Nanobody substitutions against an actinomycete HicA family toxin

Target, a type II toxin-antitoxin system HicA family toxin from Actinomycetes, possibly a single domain of it: MPVLVMAPLTSATMGEQWPSLRGRRMRAILERLCGDPVRREGSHCTFRSPKTGELFTFAYHDNREIRGHMVRRILVVDVGLKTEEARREAR

Starting binder, a 117-residue nanobody (VHH): QVQLVESGGGLVQAGDSLRLSCAASGRTSSLLWMGWFRQAPGKERERVASIFLILGSTDYADSVKGRFTISRDNAKRTLYLQMNTLKPEDTAVYYCAAMGSSGTFYWGQGTQVTVSS

Predicted starting complex, target first:
């Protein structure tokens, strides 16, 4: 079986940093894009992805920072935005 | 409460164009997403094209890229699917769909598109 080799990221991708966001800022973005959470349990909010129709859960802590790679994952993978759209929303 | 009504389906020949319309009524200001799905007999329903309303972002299935165009007339609350260079493989029932801010999906009743060779 061939060994799966991960291609290195391009320099443009490696040079583009995603901002860290505070939890309340991320929640505000999600509520704008996905609407009301379908469920709230403690610090966890569950949203429906407008692209896939599937549920995803966001752990909400007002003052904690969400690292940039997680910001990207939530917006691109869970919400379903294109990368450039997600970058604009995260500013 | 959103109602979706499709129109514009019919029988056409391969290579023809057809434009589907989806009239949305009710509380449409809460819609976040709209799209077109299709289902051929014996196959699963598949997403054809979609638009994320607040951003205007569009997305297409690979099988229709370059041939189909989704658009929206915000003033008329109507979603369109322009289908060019139709192929027999495009034969299906086409459904309009939308998602509201509460996470509810709304579906139209479907309109038949038949492409003869």
């Amino acid at each position: 079986m061939p060994v799966l080799v991960m291609a290195p990221l391009t320099s443009a991708t490696m040079g583009e940093q995603w901002p860290s966001l505070r939890g309340r800022r991320m929640r505000a973005i999600l509520e704008r894009l996905c609407g009301d959470p379908v469920r709230r349990e403690g610090s966890h909010c569950t949203f429906r992805s407008p692209k896939t129709g599937e549920l995803f859960t966001f752990a909400y802590h007002d003052n904690r920072e969400i690292r940039g790679h997680m910001v990207r994952r939530i917006l691109v993978v869970d919400v379903g935005l294109k990368t450039e759209e997600a970058r604009r929303e995260a500013r | 409460q959103v109602q979706l009504v499709e129109s514009g389906g019919g029988l056409v020949q391969a290579g023809d164009s057809l434009r589907l319309s989806c009239a949305a009524s009710g509380r449409t200001s809460s819609l976040l997403w709209m799209g077109w799905f299709r289902q051929a007999p014996g196959k699963e329903r598949e997403r054809v094209a979609s638009i994320f309303l607040i951003l205007g972002s569009t997305d297409y299935a690979d099988s229709v890229k370059g041939r189909f165009t989704i658009s929206r007339d915000n003033a008329k609350r109507t979603l369109y699917l322009q289908m060019n260079t139709l192929k027999p493989e495009d034969t299906a029932v086409y459904y309009c769909a939308a998602m509201g801010s509460s996470g509810t999906f709304y579906w139209g009743q479907g309109t038949q598109v038949t492409v003869s060779s």

The site on the target combined helical residues (R32, L33, C34, V79, E85), strand residues (R48, G53) and loops (D36, P50 to T52, G80 to K82). All three of the nanobody's CDR loops reached it, as did some framework. Positions are numbered sequentially along each chain, not by an antibody scheme. All structures and binding effects here came from prediction, not from laboratory measurement. Each variant was built on and compared with the reference, the best design up to that point, initially the starting binder.

The M99L variant, in CDR3, was predicted to bind the target better. Methionine had packed against target R48 and P50; leucine kept both and also reached C34, suggesting that a branched hydrophobic side chain filled this spot more fully. Binder F37 gained contact with target T52, while binder G103 lost its backbone hydrogen bond to target R48. M99L was carried forward as the reference.

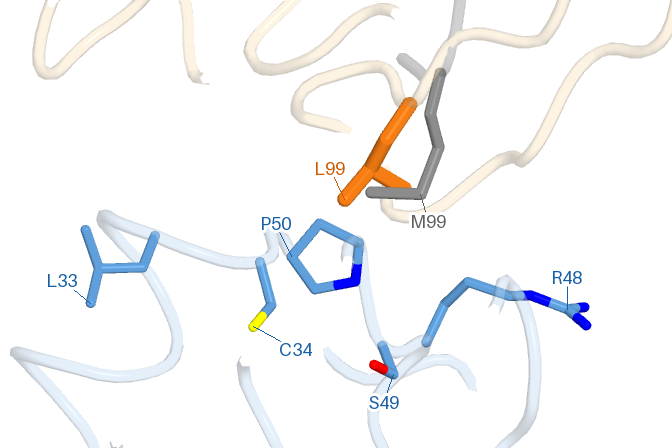
M99L beside target C34, R48 and P50, with the old side chain gray, the new one orange and target residues blue. Dashes in these pictures mark polar contacts in a single prediction; the text counts only contacts that most of the models share.

The predicted effect of I54Q, in CDR2, was weaker binding. Isoleucine had rested on target R32, whose long side chain offers nonpolar surface, but the polar glutamine found no steady partner. Binder F52 and L55 also lost contact with target V79 and L33, respectively, and binder R47 lost its hydrogen bond to the target K51 backbone.

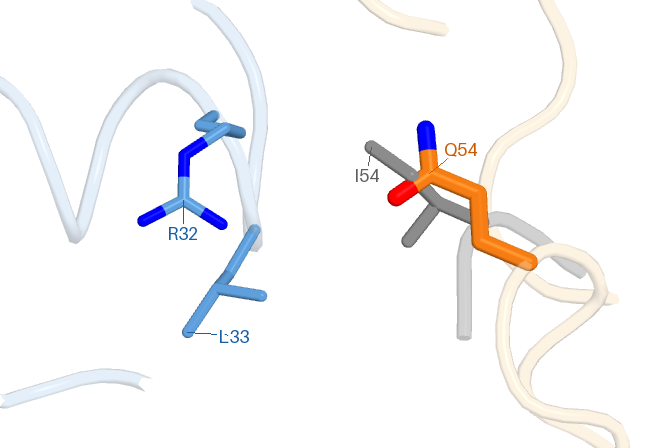
I54Q with target R32 and L33.

With S102R, in CDR3, predicted binding weakened. Serine had only grazed target D36, whereas arginine formed a salt bridge with it, and binder L99 lost contact with target R48. The new charge pair may have repaid too little of the cost of ordering and desolvating an arginine.

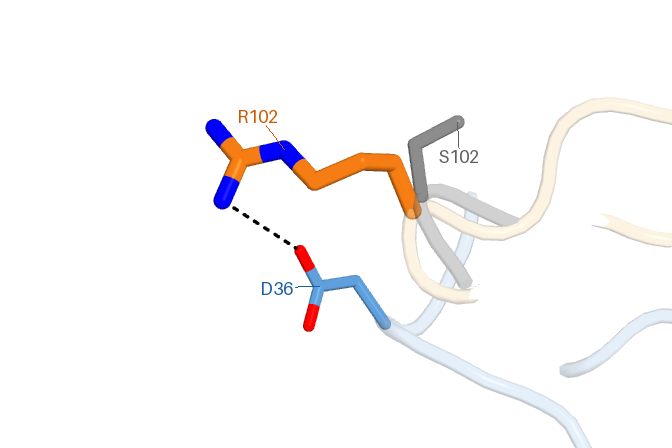
S102R with target D36.

When S101I was introduced in CDR3, the modelled complex was weaker. The hydrogen bond to target D36 survived, as it joined backbone to backbone, but isoleucine added no contact. Binder F52 and L55 came away from target V79 and L33, perhaps through a shift in pose.

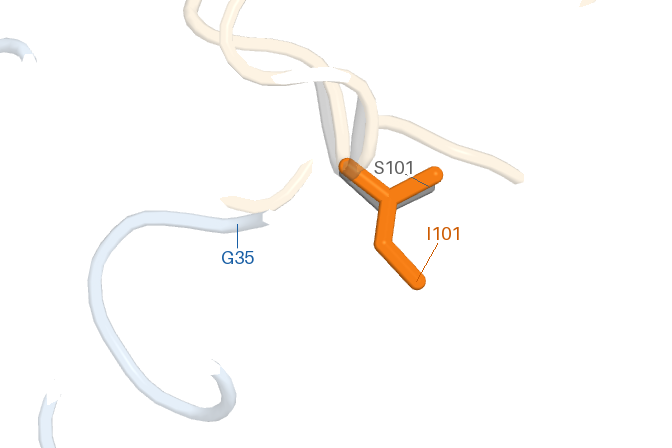
S101I with target G35.

The D59E variant, in CDR2, came out as a poorer binder in the prediction. In the reference, aspartate lay against target K82; glutamate merely brushed G80, and the hydrogen bond from binder R47 to target K51 disappeared. Since the charge was unchanged, the extra length probably misplaced the carboxylate.

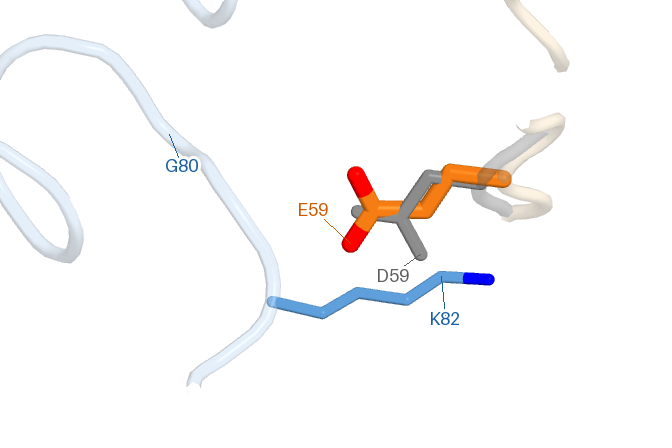
D59E with target G80 and K82.

The expected effect of G103K, in CDR3, was much weaker binding. Glycine had lightly touched target C34, G35, D36, V38 and R48, and with lysine the binder could not be placed confidently. A long side chain plausibly had no room so close to the target.

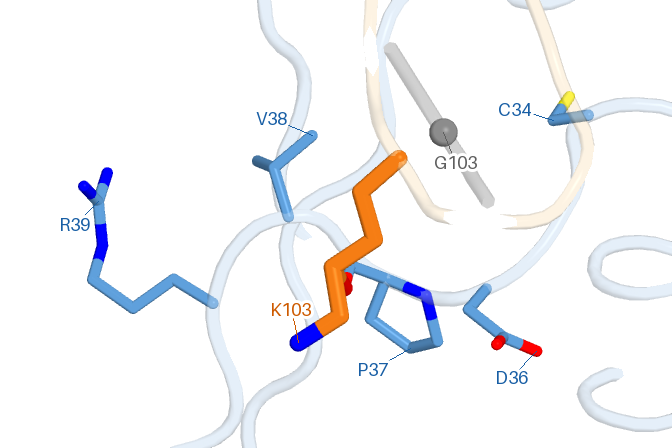
G103K with target C34, D36, V38 and R39.

With W33V, in CDR1, computed binding declined. Valine packed on target P50 as tryptophan had, but binder F52 and L55 lost their contacts with target V79 and L33. The local contact did not explain those more distant losses.

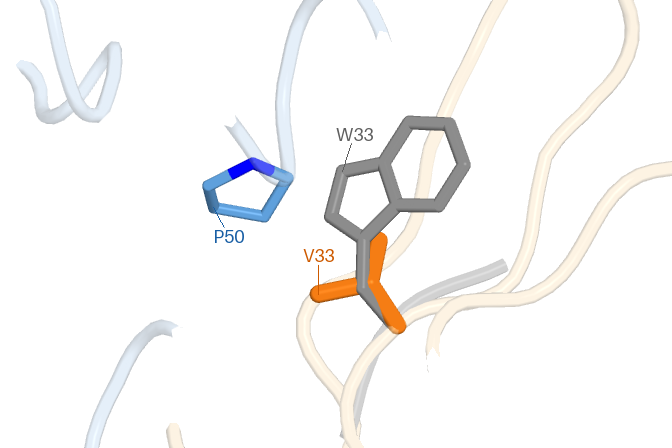
W33V with target P50.

When S57K was introduced in CDR2, the predicted complex was far weaker. Serine had hydrogen-bonded to target E85, and the lysine variant had no reliable pose. Although lysine complements glutamate in charge, it may have been too long for a gap that suited a hydroxyl, and target R88 nearby could have repelled it.

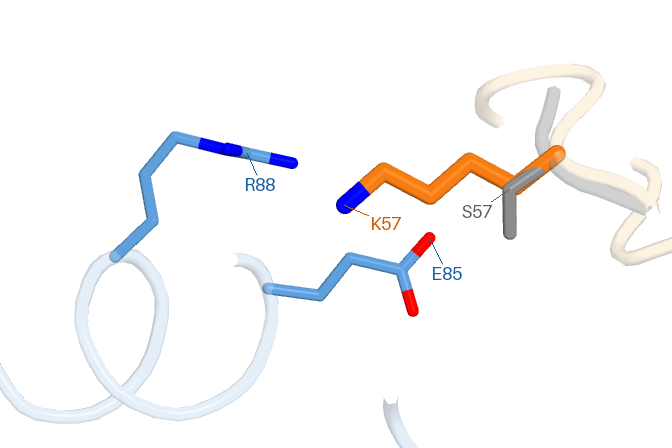
S57K laid onto the reference pose, with target E85 and R88.

The L99P variant was predicted to bind the target much worse. Leucine had packed against target C34, R48 and P50, while proline left the binding arrangement uncertain. Proline has less reach than leucine or methionine and restricts the backbone, so it may have both emptied this spot and distorted CDR3.

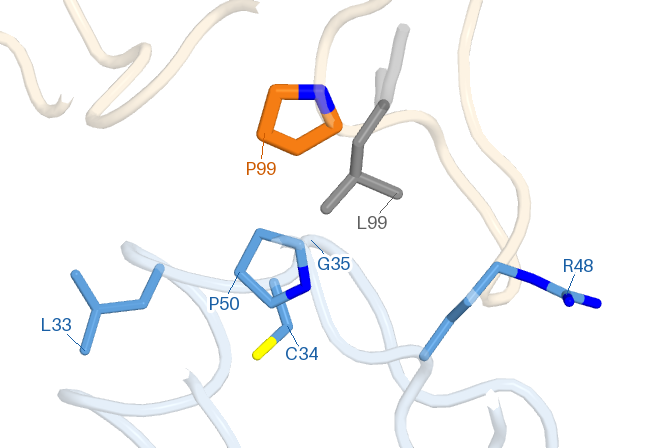
L99P with target C34, R48 and P50.

I54Y was expected to weaken binding. Tyrosine did not maintain isoleucine's contact with target R32, and binder F52 and L55 again lost target V79 and L33. Together with glutamine, this suggested that longer side chains with polar tips fitted poorly here.

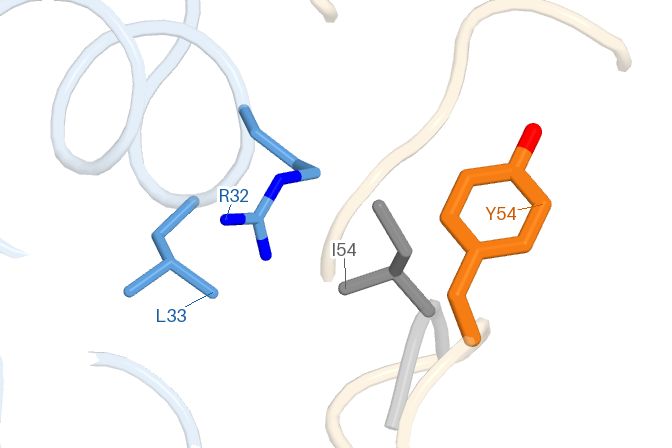
I54Y with target R32 and L33.

With T58V, in CDR2, modelled binding dropped. Valine preserved the backbone hydrogen bond to target K82, though binder L99 lost contact with target R48. The threonine hydroxyl may have supported the binder's own structure, but the contacts gave no clear cause.

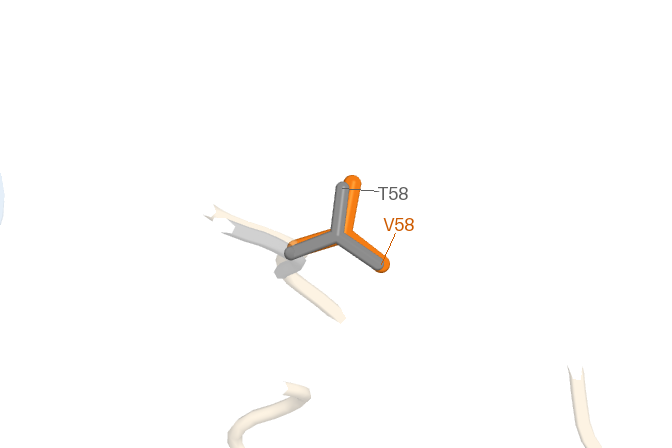
T58V, with no target residue close enough to be drawn.

When F52W was introduced in CDR2, the computed complex was much weaker. Tryptophan touched the same hydrophobic target residues as phenylalanine, L33, P50, V79 and L81, and binder D59 gained a salt bridge to target K51. However, binder F37, I54 and L55 lost their packing on target T52, R32 and L33, respectively. The larger ring probably held its neighbours away from the surface.

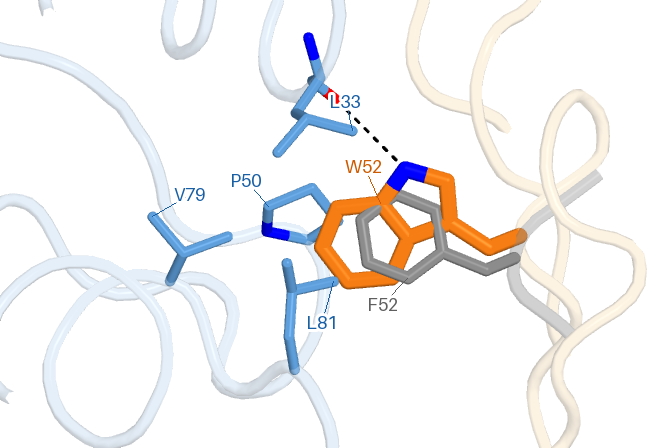
F52W with target L33, P50, V79 and L81.

The I54V variant was predicted to bind about as well as the reference, which stayed in place. Valine kept the contact with target R32. A compact, branched aliphatic side chain appeared sufficient, with isoleucine's extra carbon contributing little.

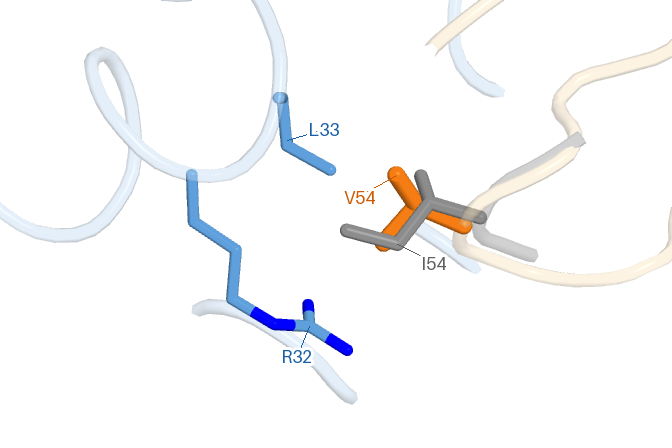
I54V with target R32 and L33.

The computed result of L32A, in CDR1, was a large loss of binding. Leucine had packed on target C34, and alanine yielded no trustworthy pose. A lone methyl group was presumably too short to sustain that hydrophobic contact.

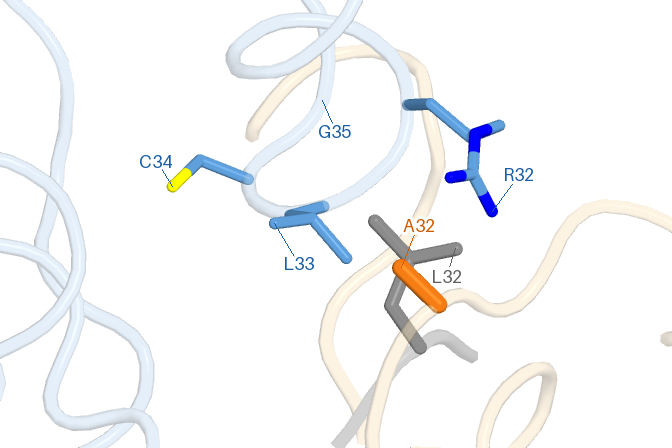
L32A with target R32, L33, C34 and G35.

With F52V, binding was predicted to weaken. Valine made no lasting contact with the target patch of L33, P50, V79 and L81 that phenylalanine had covered, and binder F37 and L55 lost their packing too. With both a smaller and a larger residue faring worse, the patch seemed matched to a single aromatic ring.

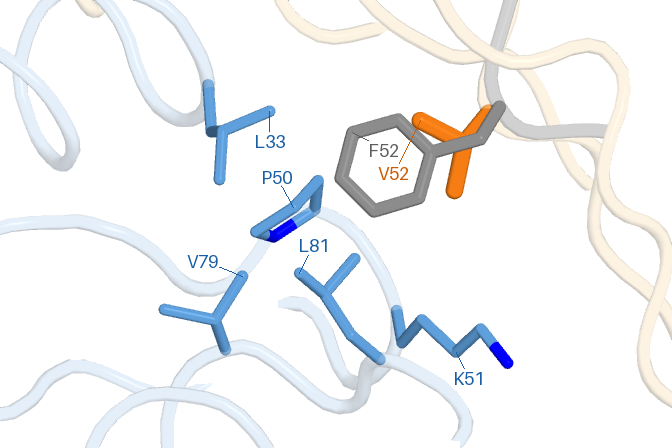
F52V with target L33, P50, K51, V79 and L81.

When G103T was introduced, the complex was expected to be far weaker. Glycine's close approach to the target around D36 and V38 gave way to an uncertain pose. As even threonine behaved like lysine, the position probably needed glycine's small size or its backbone freedom.

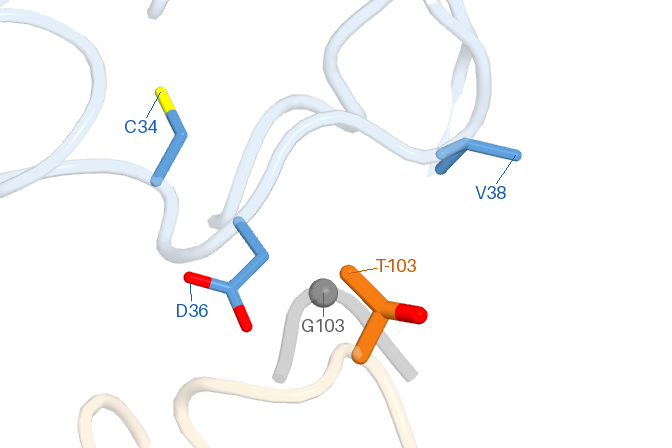
G103T with target C34, D36 and V38.

The S102D variant was predicted to bind about the same and was not adopted. Like serine, aspartate only skimmed target D36, although binder R47 lost its hydrogen bond to target K51. A like charge was thus tolerated where the opposite charge had fared worse, suggesting that size mattered more than charge pairing.

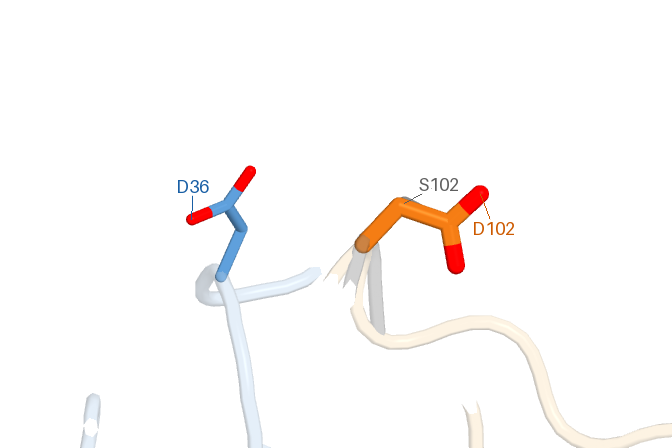
S102D with target D36.

The predicted effect of L32F was much weaker binding. In place of leucine's packing on target C34, there was no dependable pose. Alanine had done the same, so the position appeared to require leucine's size and shape, beyond hydrophobicity alone.

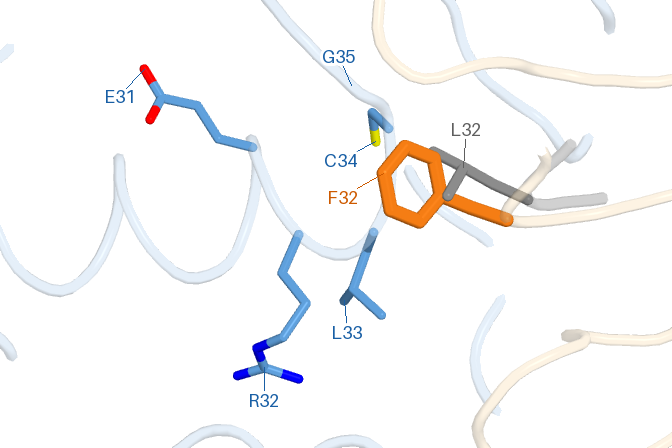
L32F with target R32, L33, C34 and G35.

With W33A, predicted binding improved greatly, and this variant became the reference. Alanine still packed on target P50, and binder D59 formed a salt bridge with target K51, while binder R47 lost its hydrogen bond to target K51 and binder L99 left target R48. Removing bulk may have let the surfaces settle together, with branched valine fitting less well than either alanine or a flat ring. The contacts did not fully explain the gain, since the same salt bridge had appeared with F52W.

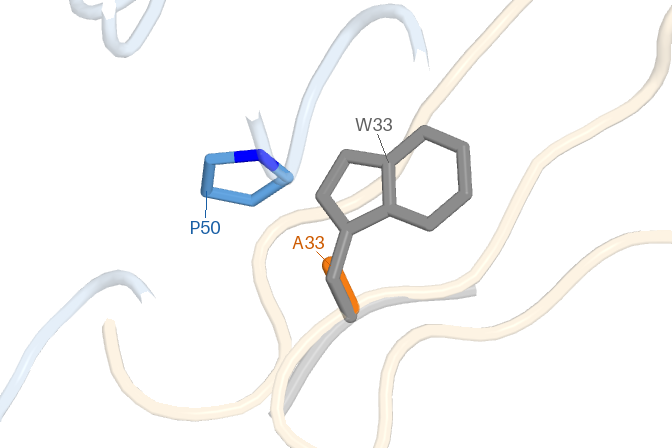
W33A with target P50.

The best design overall carried M99L and W33A. It had a confidently modelled interface and was predicted to bind far better than the starting binder.

Final sequence: QVQLVESGGGLVQAGDSLRLSCAASGRTSSLLAMGWFRQAPGKERERVASIFLILGSTDYADSVKGRFTISRDNAKRTLYLQMNTLKPEDTAVYYCAALGSSGTFYWGQGTQVTVSS

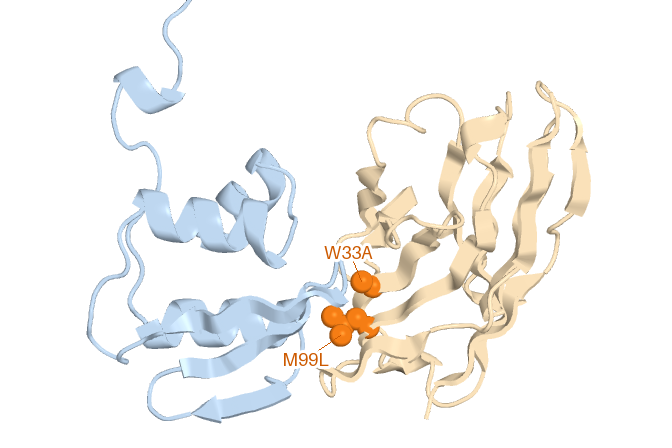
The final complex, target pale blue and binder pale orange, with the substituted side chains A33 and L99 as orange spheres.

The predictions favored a closely fitted hydrophobic centre around target L33, C34 and P50. On the binder, that meant leucine at 32 against target C34, leucine at 99 against C34 and P50, alanine at 33 against P50, and phenylalanine at 52, which finally lay on target P50, K51, G80 and L81. Isoleucine or valine suited binder position 54 beside target R32. Short polar residues were favored around this centre: binder S57 for target E85, D59 for target K51, and S101 and T58, whose backbones bonded to target D36 and K82. Binder position 103 was best left as glycine.

The predictions disfavored resizing binder residues 32 and 52, valine at 33, proline at 99, longer polar residues at 54 and 59, and hydrophobic replacements at 58 and 101. They also argued against long basic side chains at 57, 102 and 103, even with an acidic target residue nearby.